Researcher: The target is a Knr4/Smi1-like domain-containing protein from Acinetobacter: MNIDVYTDHGQIDRKIIEDYAESIGYKFPKSYVELLSKHNGLTPQNNYFEFLDHNNEFTDRDVYFYSYGYEEIEIWDEEDRKKYEDSIKKDEAIELNQPDEYMYEFMDKHIVIFGECAGGDLLAFDYRDDLDTDEPPITLIYHDDLIQISPTENKLRTIKLADNFTSFMALLKEDNF

The starting design is a 74-residue minibinder: FEFTIRVPLNPLRIIMDIRYLLRLAKRHPEHREEYLELAEIVADILEAVVKGEEPDGEGYVPDGRGRVEIVKRR

Predicted structure:
């Protein structure tokens, strides 16, 4: 899959991506692994997409991908620049941006977050219907829209965007702002 | 009007937030002023981040990852 790149962090060994996926117990799509190994932390130049929301109305978002290979750094008596740059890396690291125990009050298990939209909504591989697939659906998770799913339980709204990663990538286009 | 936006730390991602808010202003003229005001707030955050300063302002709630969440209501 060839793509125009707005920004990335360069190439990484695909084994880094595959080892991470194995460590959390899922198979990632081959097309995603190929893409992110060439363009770690990818923001596509054409990263805008449209979809139908829960009211069957057209809306849109844009996407950037989380990065792999975060390494903790030593910050000695050094500049705030290094602390700031490390904070950016943490904020974009796939390893540090999966749901924790508190988030599972608001999110279903078996959702792997791989990216984010402007505004804060999340993009995920959705394994809820098939834990063993290597072609999970692609799902958007609203960051601030809680819906009541039972008398005692509220979860963030999710919207299926595509049947697999390749179909999601086919939605991406230039924003005609 | 109720709108919550989560602002990331990377300046290029903050720019994406601003573009998103401007797109919302164009597509939702009934809330154009609100989205434009949010875009100005996010631009101030971008300026602070670029200067290496911590953002500060009304309606501004830090999240647990060092990001900023802005909640706007009218």
């Amino acid at each position: 899959m060839n793509i125009d790149v707005y920004t990335d962090h360069g190439q990484i060994d695909r084994k880094i991506i595959e080892d991470y996926a194995e460590s959390i117990g899922y198979k990632f799509p081959k097309s995603y692994v190929e893409l992110l190994s060439k363009h770690n932390g990818l923001t596509p130049q054409n990263n805008y997409f449209e979809f139908l929301d829960h009211n069957n109305e057209f809306t849109d978002r844009d996407v950037y991908f989380y990065s792999y290979g975060y390494e903790e750094i030593e910050i000695w008596d050094e500049e705030d620049r290094k602390k700031y740059e490390d904070s950016i890396k943490k904020d974009e690291a796939i390893e540090l941006n999966q749901p924790d125990e508190y988030m599972y009050e608001f999110m279903d298990k078996h959702i792997v977050i791989f990216g984010e939209c402007a505004g804060g909504d999340l993009l995920a591989f959705d394994y809820r219907d098939d834990l063993d697939t290597d072609e999970p659906p692609i799902t958007l998770i609203y960051h601030d829209d809680l819906i009541q799913i039972s008398p005692t339980e509220n979860k963030l709204r999710t919207i299926k965007l595509a049947d697999n990663f390749t179909s999601f990538m086919a939605l991406l286009k230039e924003d005609n702002f | 009007f109720e709108f919550t936006i989560r602002v990331p730390l990377n300046p290029l991602r903050i720019i994406m937030d601003i573009r998103y808010l401007l797109r919302l202003a164009k597509r939702h003229p009934e809330h154009r002023e609100e989205y434009l005001e949010l875009a100005e707030i996010v631009a101030d955050i971008l300026e602070a981040v670029v200067k290496g300063e911590e953002p500060d302002g009304e309606g501004y709630v830090p999240d647990g990852r060092g990001r900023v969440e802005i909640v706007k209501r009218r």

Where do they meet?

Modeller: The binder's first strand lies against target Gly119 and His143. Its first helix runs past Tyr64 and Ala118 toward acidic Asp60, Asp62 and Asp175, while its loops and second strand reach the region around Asp91. All structures and binding effects here are computed predictions, not experimental findings.

Researcher: Each step is compared with the parent, the best design so far. Is D17N, in the first helix, favourable or unfavourable for binding?

Modeller: Favourable, by prediction, so it enters the parent. Binder Asn17 keeps the aspartate's hydrogen bond to the target's Gly119 backbone and also rests against Ala118, although binder Leu9 and Arg65 lose hydrogen bonds elsewhere. A neutral amide probably costs less to bury than a carboxylate, especially on an acidic surface.

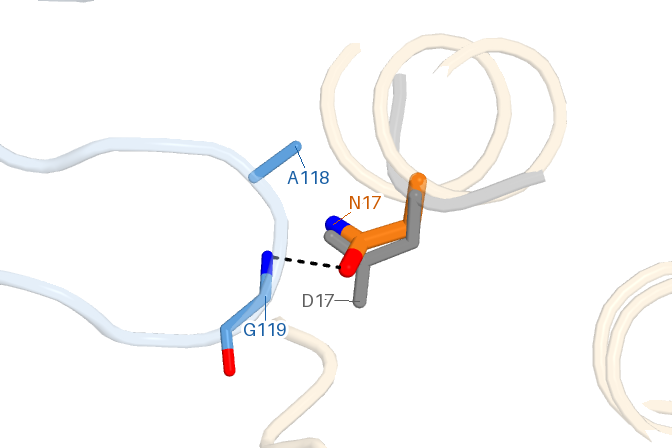
D17N beside target Ala118 and Gly119, with the old side chain gray, the new one orange and target residues blue. In every panel, a dashed line is a polar contact in that particular model; the text counts only contacts that most of the models share.

Researcher: Following H28K, how does the binder compare with the parent?

Modeller: It is predicted to bind comparably, and the parent stays. The histidine in this loop has no lasting hold on the target, and lysine only grazes target Glu57, apparently too lightly for the opposite charges to help.

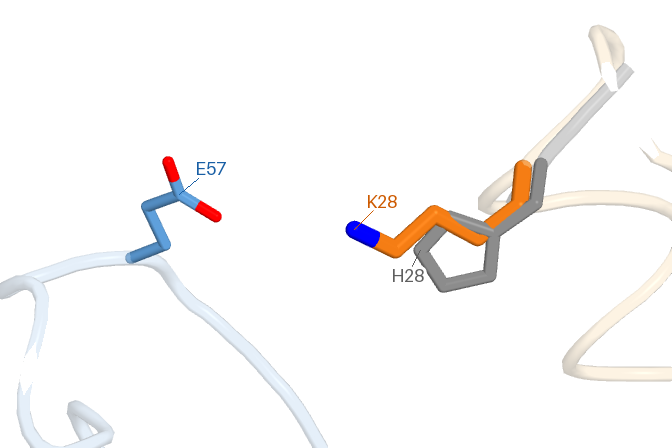
H28K with target Glu57.

Researcher: Does R6M, in the first strand, leave binding unchanged?

Modeller: Yes, essentially, in the prediction, so it is not kept. Methionine loses the arginine's contact with target His143 but retains the backbone-to-backbone hydrogen bond with Gly119. The positive charge seems dispensable.

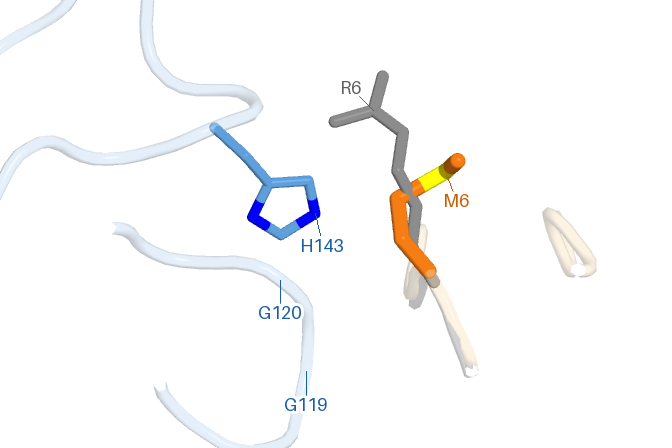
R6M with target Gly119, Gly120 and His143.

Researcher: True or false: R19E, in the first helix, would favour binding.

Modeller: False; predicted binding is about the same, and Arg19 stays. The charge reversal removes a salt bridge to target Asp175. That bridge may be worth little, or new contacts from binder Arg27 and Arg65 may compensate.

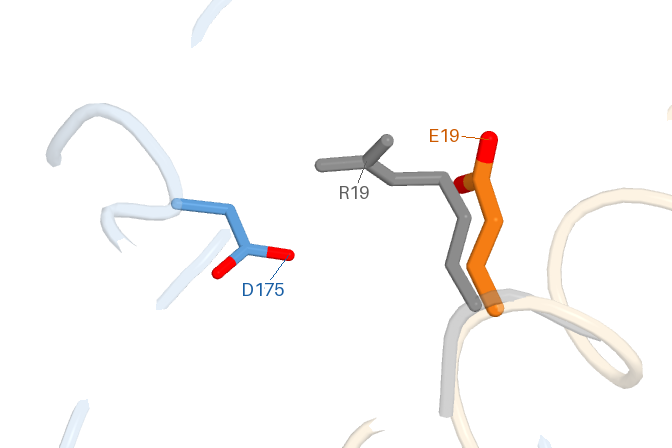
R19E with target Asp175.

Researcher: Is binding preserved, improved or reduced following Y20V, in the same helix?

Modeller: Greatly reduced, by prediction, so the parent stands. Binder Tyr20 lies against target Arg61, Ala118 and Gly119, whereas the valine variant has no reliable placement on the target. Small target residues leave room for a broad ring, which valine probably cannot fill.

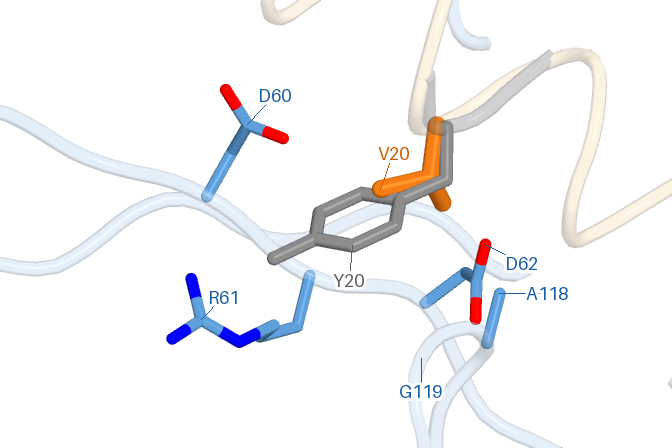
Y20V laid onto the parent's pose, with target Asp60, Arg61, Asp62, Ala118 and Gly119.

Researcher: What's R6L likely to do to binding?

Modeller: Likely nothing, according to the model, and the parent is unchanged. Leucine keeps the backbone bond to target Gly119 and the contact with His143, and also meets Gly120. This strand position again tolerates an uncharged side chain.

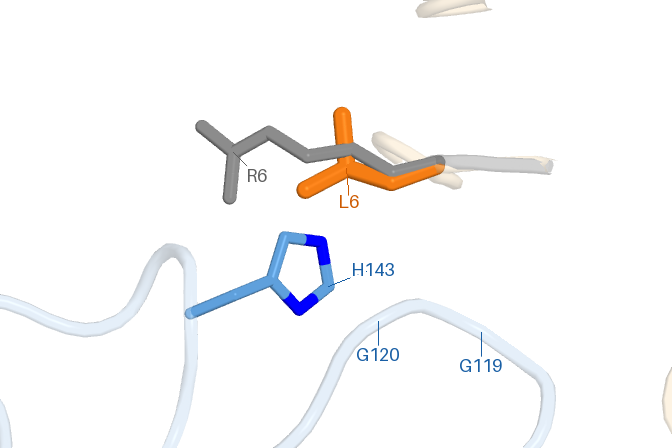
R6L with target Gly119, Gly120 and His143.

Researcher: Is N10Q, in the loop before the first helix, favourable or unfavourable?

Modeller: It is predicted to be favourable, and joins D17N in the parent. Binder Asn10 hydrogen-bonds to target Glu92; Gln10 bonds to Asp91 instead and leans on Lys89. The extra methylene plausibly lets the amide reach a better partner while adding some packing.

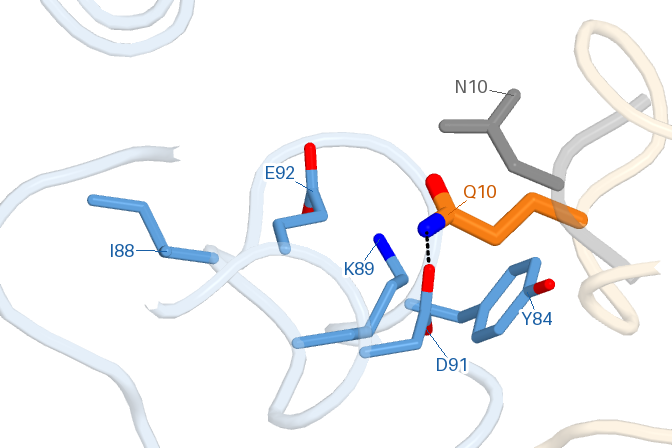
N10Q with target Tyr84, Ile88, Lys89, Asp91 and Glu92.

Researcher: How does the binder with Y20D compare with this parent?

Modeller: It is predicted to bind far worse and is dropped. The ring that covers target Ala118 and Gly119 is gone, and no dependable binding arrangement emerges. Aspartate is short, like valine, and its charge may be a further liability near target Asp60.

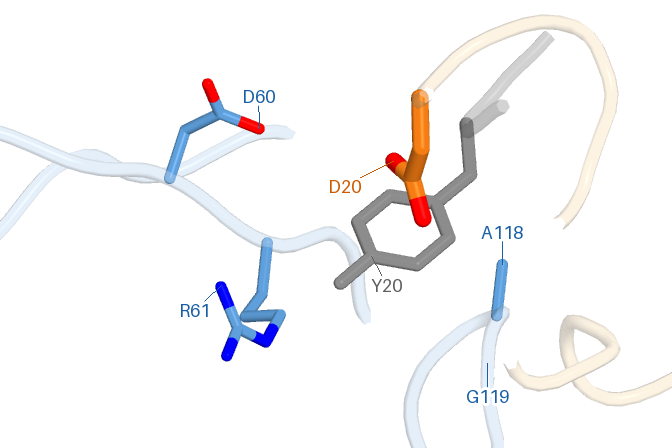
Y20D laid onto the parent's pose, with target Asp60, Arg61, Ala118 and Gly119.

Researcher: Does R67Y, in the second strand, leave binding unchanged?

Modeller: No, predicted binding goes down, so Arg67 stays. It forms a salt bridge with target Glu116 and hydrogen-bonds to Asn97 and the Asp91 backbone. Tyrosine touches and hydrogen-bonds only to Glu116, and binder Gln10 and Arg65 also lose their bonds to Asp91. A neutral ring seems a poor replacement for a charged group that donates hydrogen bonds in several directions.

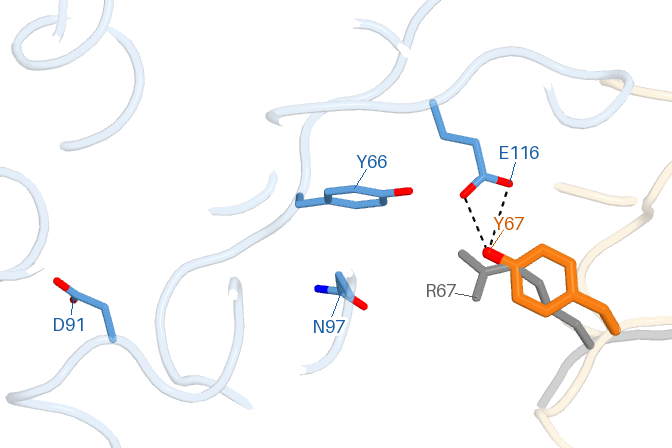
R67Y with target Tyr66, Asp91, Asn97 and Glu116.

Researcher: True or false: I5N, in the first strand, would favour binding.

Modeller: False; it is predicted to disfavour binding strongly and is discarded. Binder Ile5 sits against target Gly119, and with asparagine the model cannot settle on a complex. A polar amide probably suits this close packing poorly, and it is a weaker strand former.

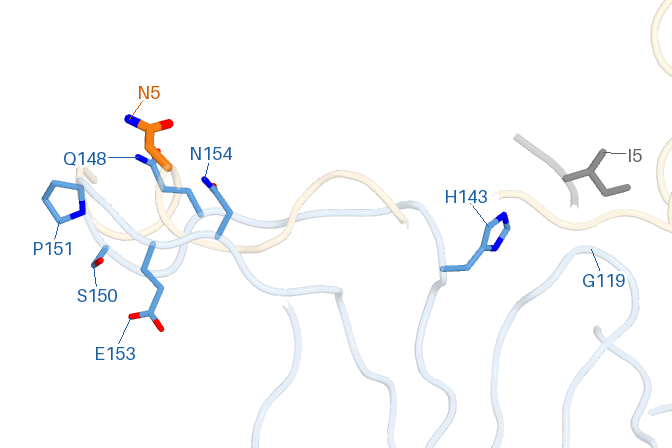
I5N laid onto the parent's pose, with nearby target residues including Gly119 and His143.

Researcher: Is binding preserved, improved or reduced following G66K?

Modeller: Reduced in the prediction, so Gly66 remains. This loop glycine brushes target Ile75 and Asp91, while lysine finds no consistent partner. The binder repositions, and its Arg65 loses a backbone bond with Asp91. The loop may need glycine's small size or unusual backbone angles.

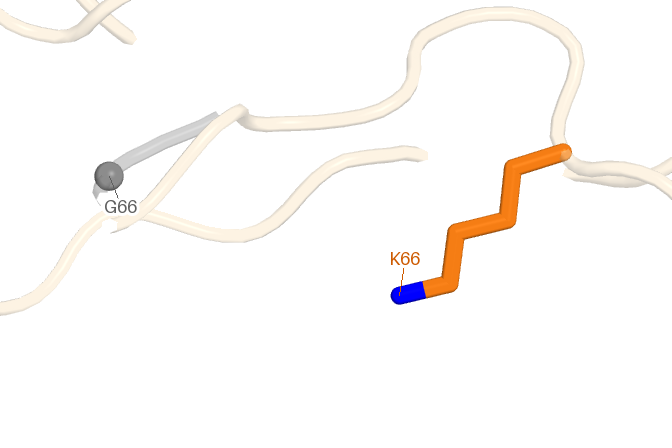
G66K with the parent laid onto the new pose and no target residue close enough to draw.

Researcher: What's I5T likely to do to binding?

Modeller: Likely diminish it sharply, the model says, and Ile5 stays. Threonine loses the contact with target Gly119 and only skims His143 and Asp144. The binder moves, and its Arg6 loses the backbone bond to Gly119. Threonine is branched like isoleucine and suits strands, so both substitutions here point to a need for hydrophobic bulk.

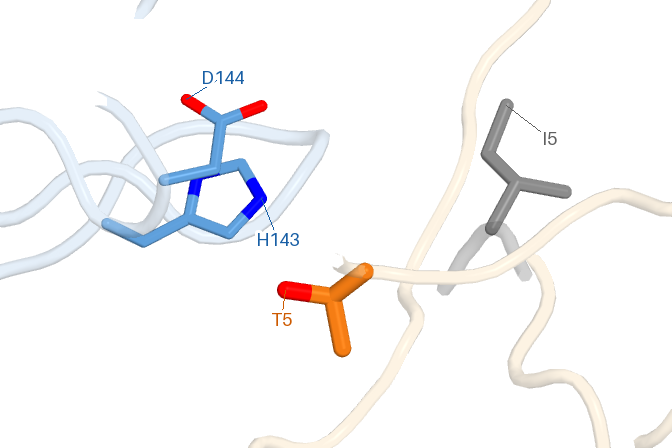
I5T with the parent laid onto the new pose, showing target His143 and Asp144.

Researcher: Is E54Q, in the loop after the second helix, favourable or unfavourable?

Modeller: Strongly unfavourable, by prediction, and it is not adopted. Binder Glu54 rests against target Trp76, but glutamine does not hold that contact, and binder Gln10, Arg65 and Arg67 loosen around target Lys89 and Asp91. The similar shapes suggest that charge matters, though the contacts do not explain so large an effect.

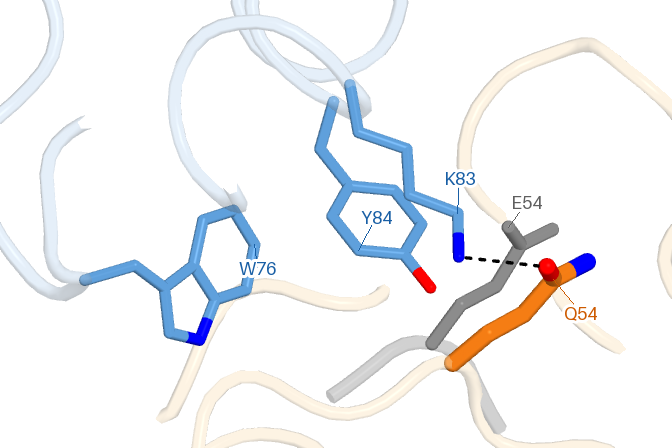
E54Q with target Trp76, Lys83 and Tyr84.

Researcher: Following R6T, how does the binder compare with the parent?

Modeller: It is predicted to bind worse, so Arg6 remains. Threonine keeps the backbone bond to target Gly119 and loses His143, but so does the tolerated methionine. Its short, branched side chain may subtly alter how the binder sits, since binder Arg65 also loses its bonds to target Asp91 and Leu96.

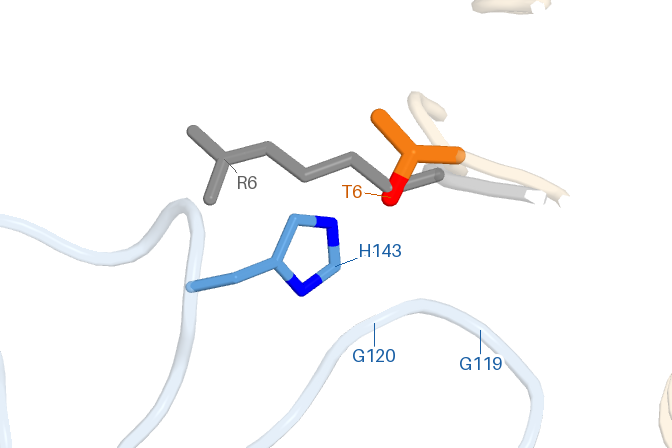
R6T with target Gly119, Gly120 and His143.

Researcher: Does Y20R leave binding unchanged?

Modeller: No, predicted binding falls steeply, and Tyr20 stays. The variant cannot be placed with confidence, despite arginine's length and the acidic target residues nearby. Together with valine and aspartate, this suggests that a flat aromatic surface over target Ala118 and Gly119 is what counts.

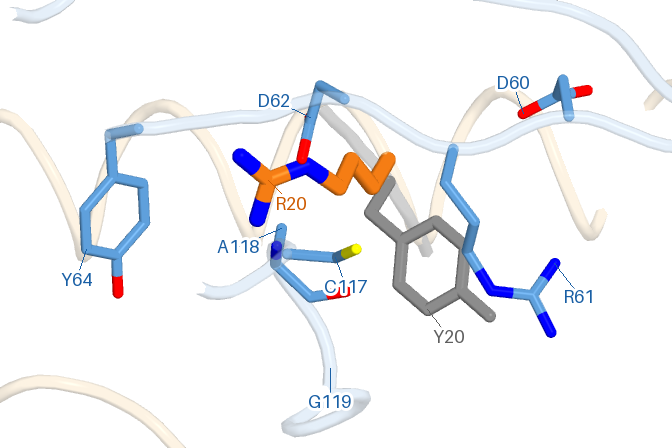
Y20R laid onto the parent's pose, with target residues including Asp60, Asp62, Ala118 and Gly119.

Researcher: Which design comes out best?

Modeller: D17N/N10Q, which has a confidently modelled interface and is predicted to bind better than the start: FEFTIRVPLQPLRIIMNIRYLLRLAKRHPEHREEYLELAEIVADILEAVVKGEEPDGEGYVPDGRGRVEIVKRR

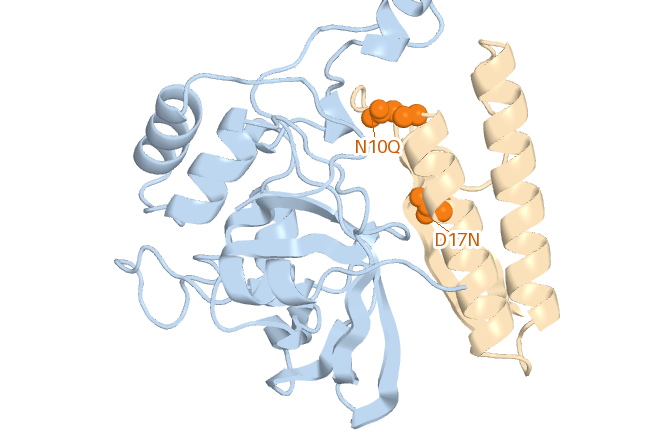
The whole final complex, with the target pale blue, the binder pale orange and the side chains that differ from the start as orange spheres.

Researcher: What does this target want from a binder?

Modeller: The predictions favour close packing around target Ala118 and Gly119, with hydrophobic Ile5, aromatic Tyr20 and neutral Asn17 from the binder. Position 6 supplies a backbone bond and accepts arginine, methionine or leucine. Around target Asp91, they favour Gln10 for reach, Gly66 in the loop and Arg67 bridging to target Glu116, with Glu54 beside target Trp76. Binder Arg23 and Arg27 form salt bridges with target Asp60, though their importance is untested, and positions 19 and 28 look permissive.

The predictions argue against small polar residues at position 5, threonine at 6, and small or charged replacements for Tyr20. They also disfavour enlarging Gly66 to lysine or removing the charge from Glu54 or Arg67.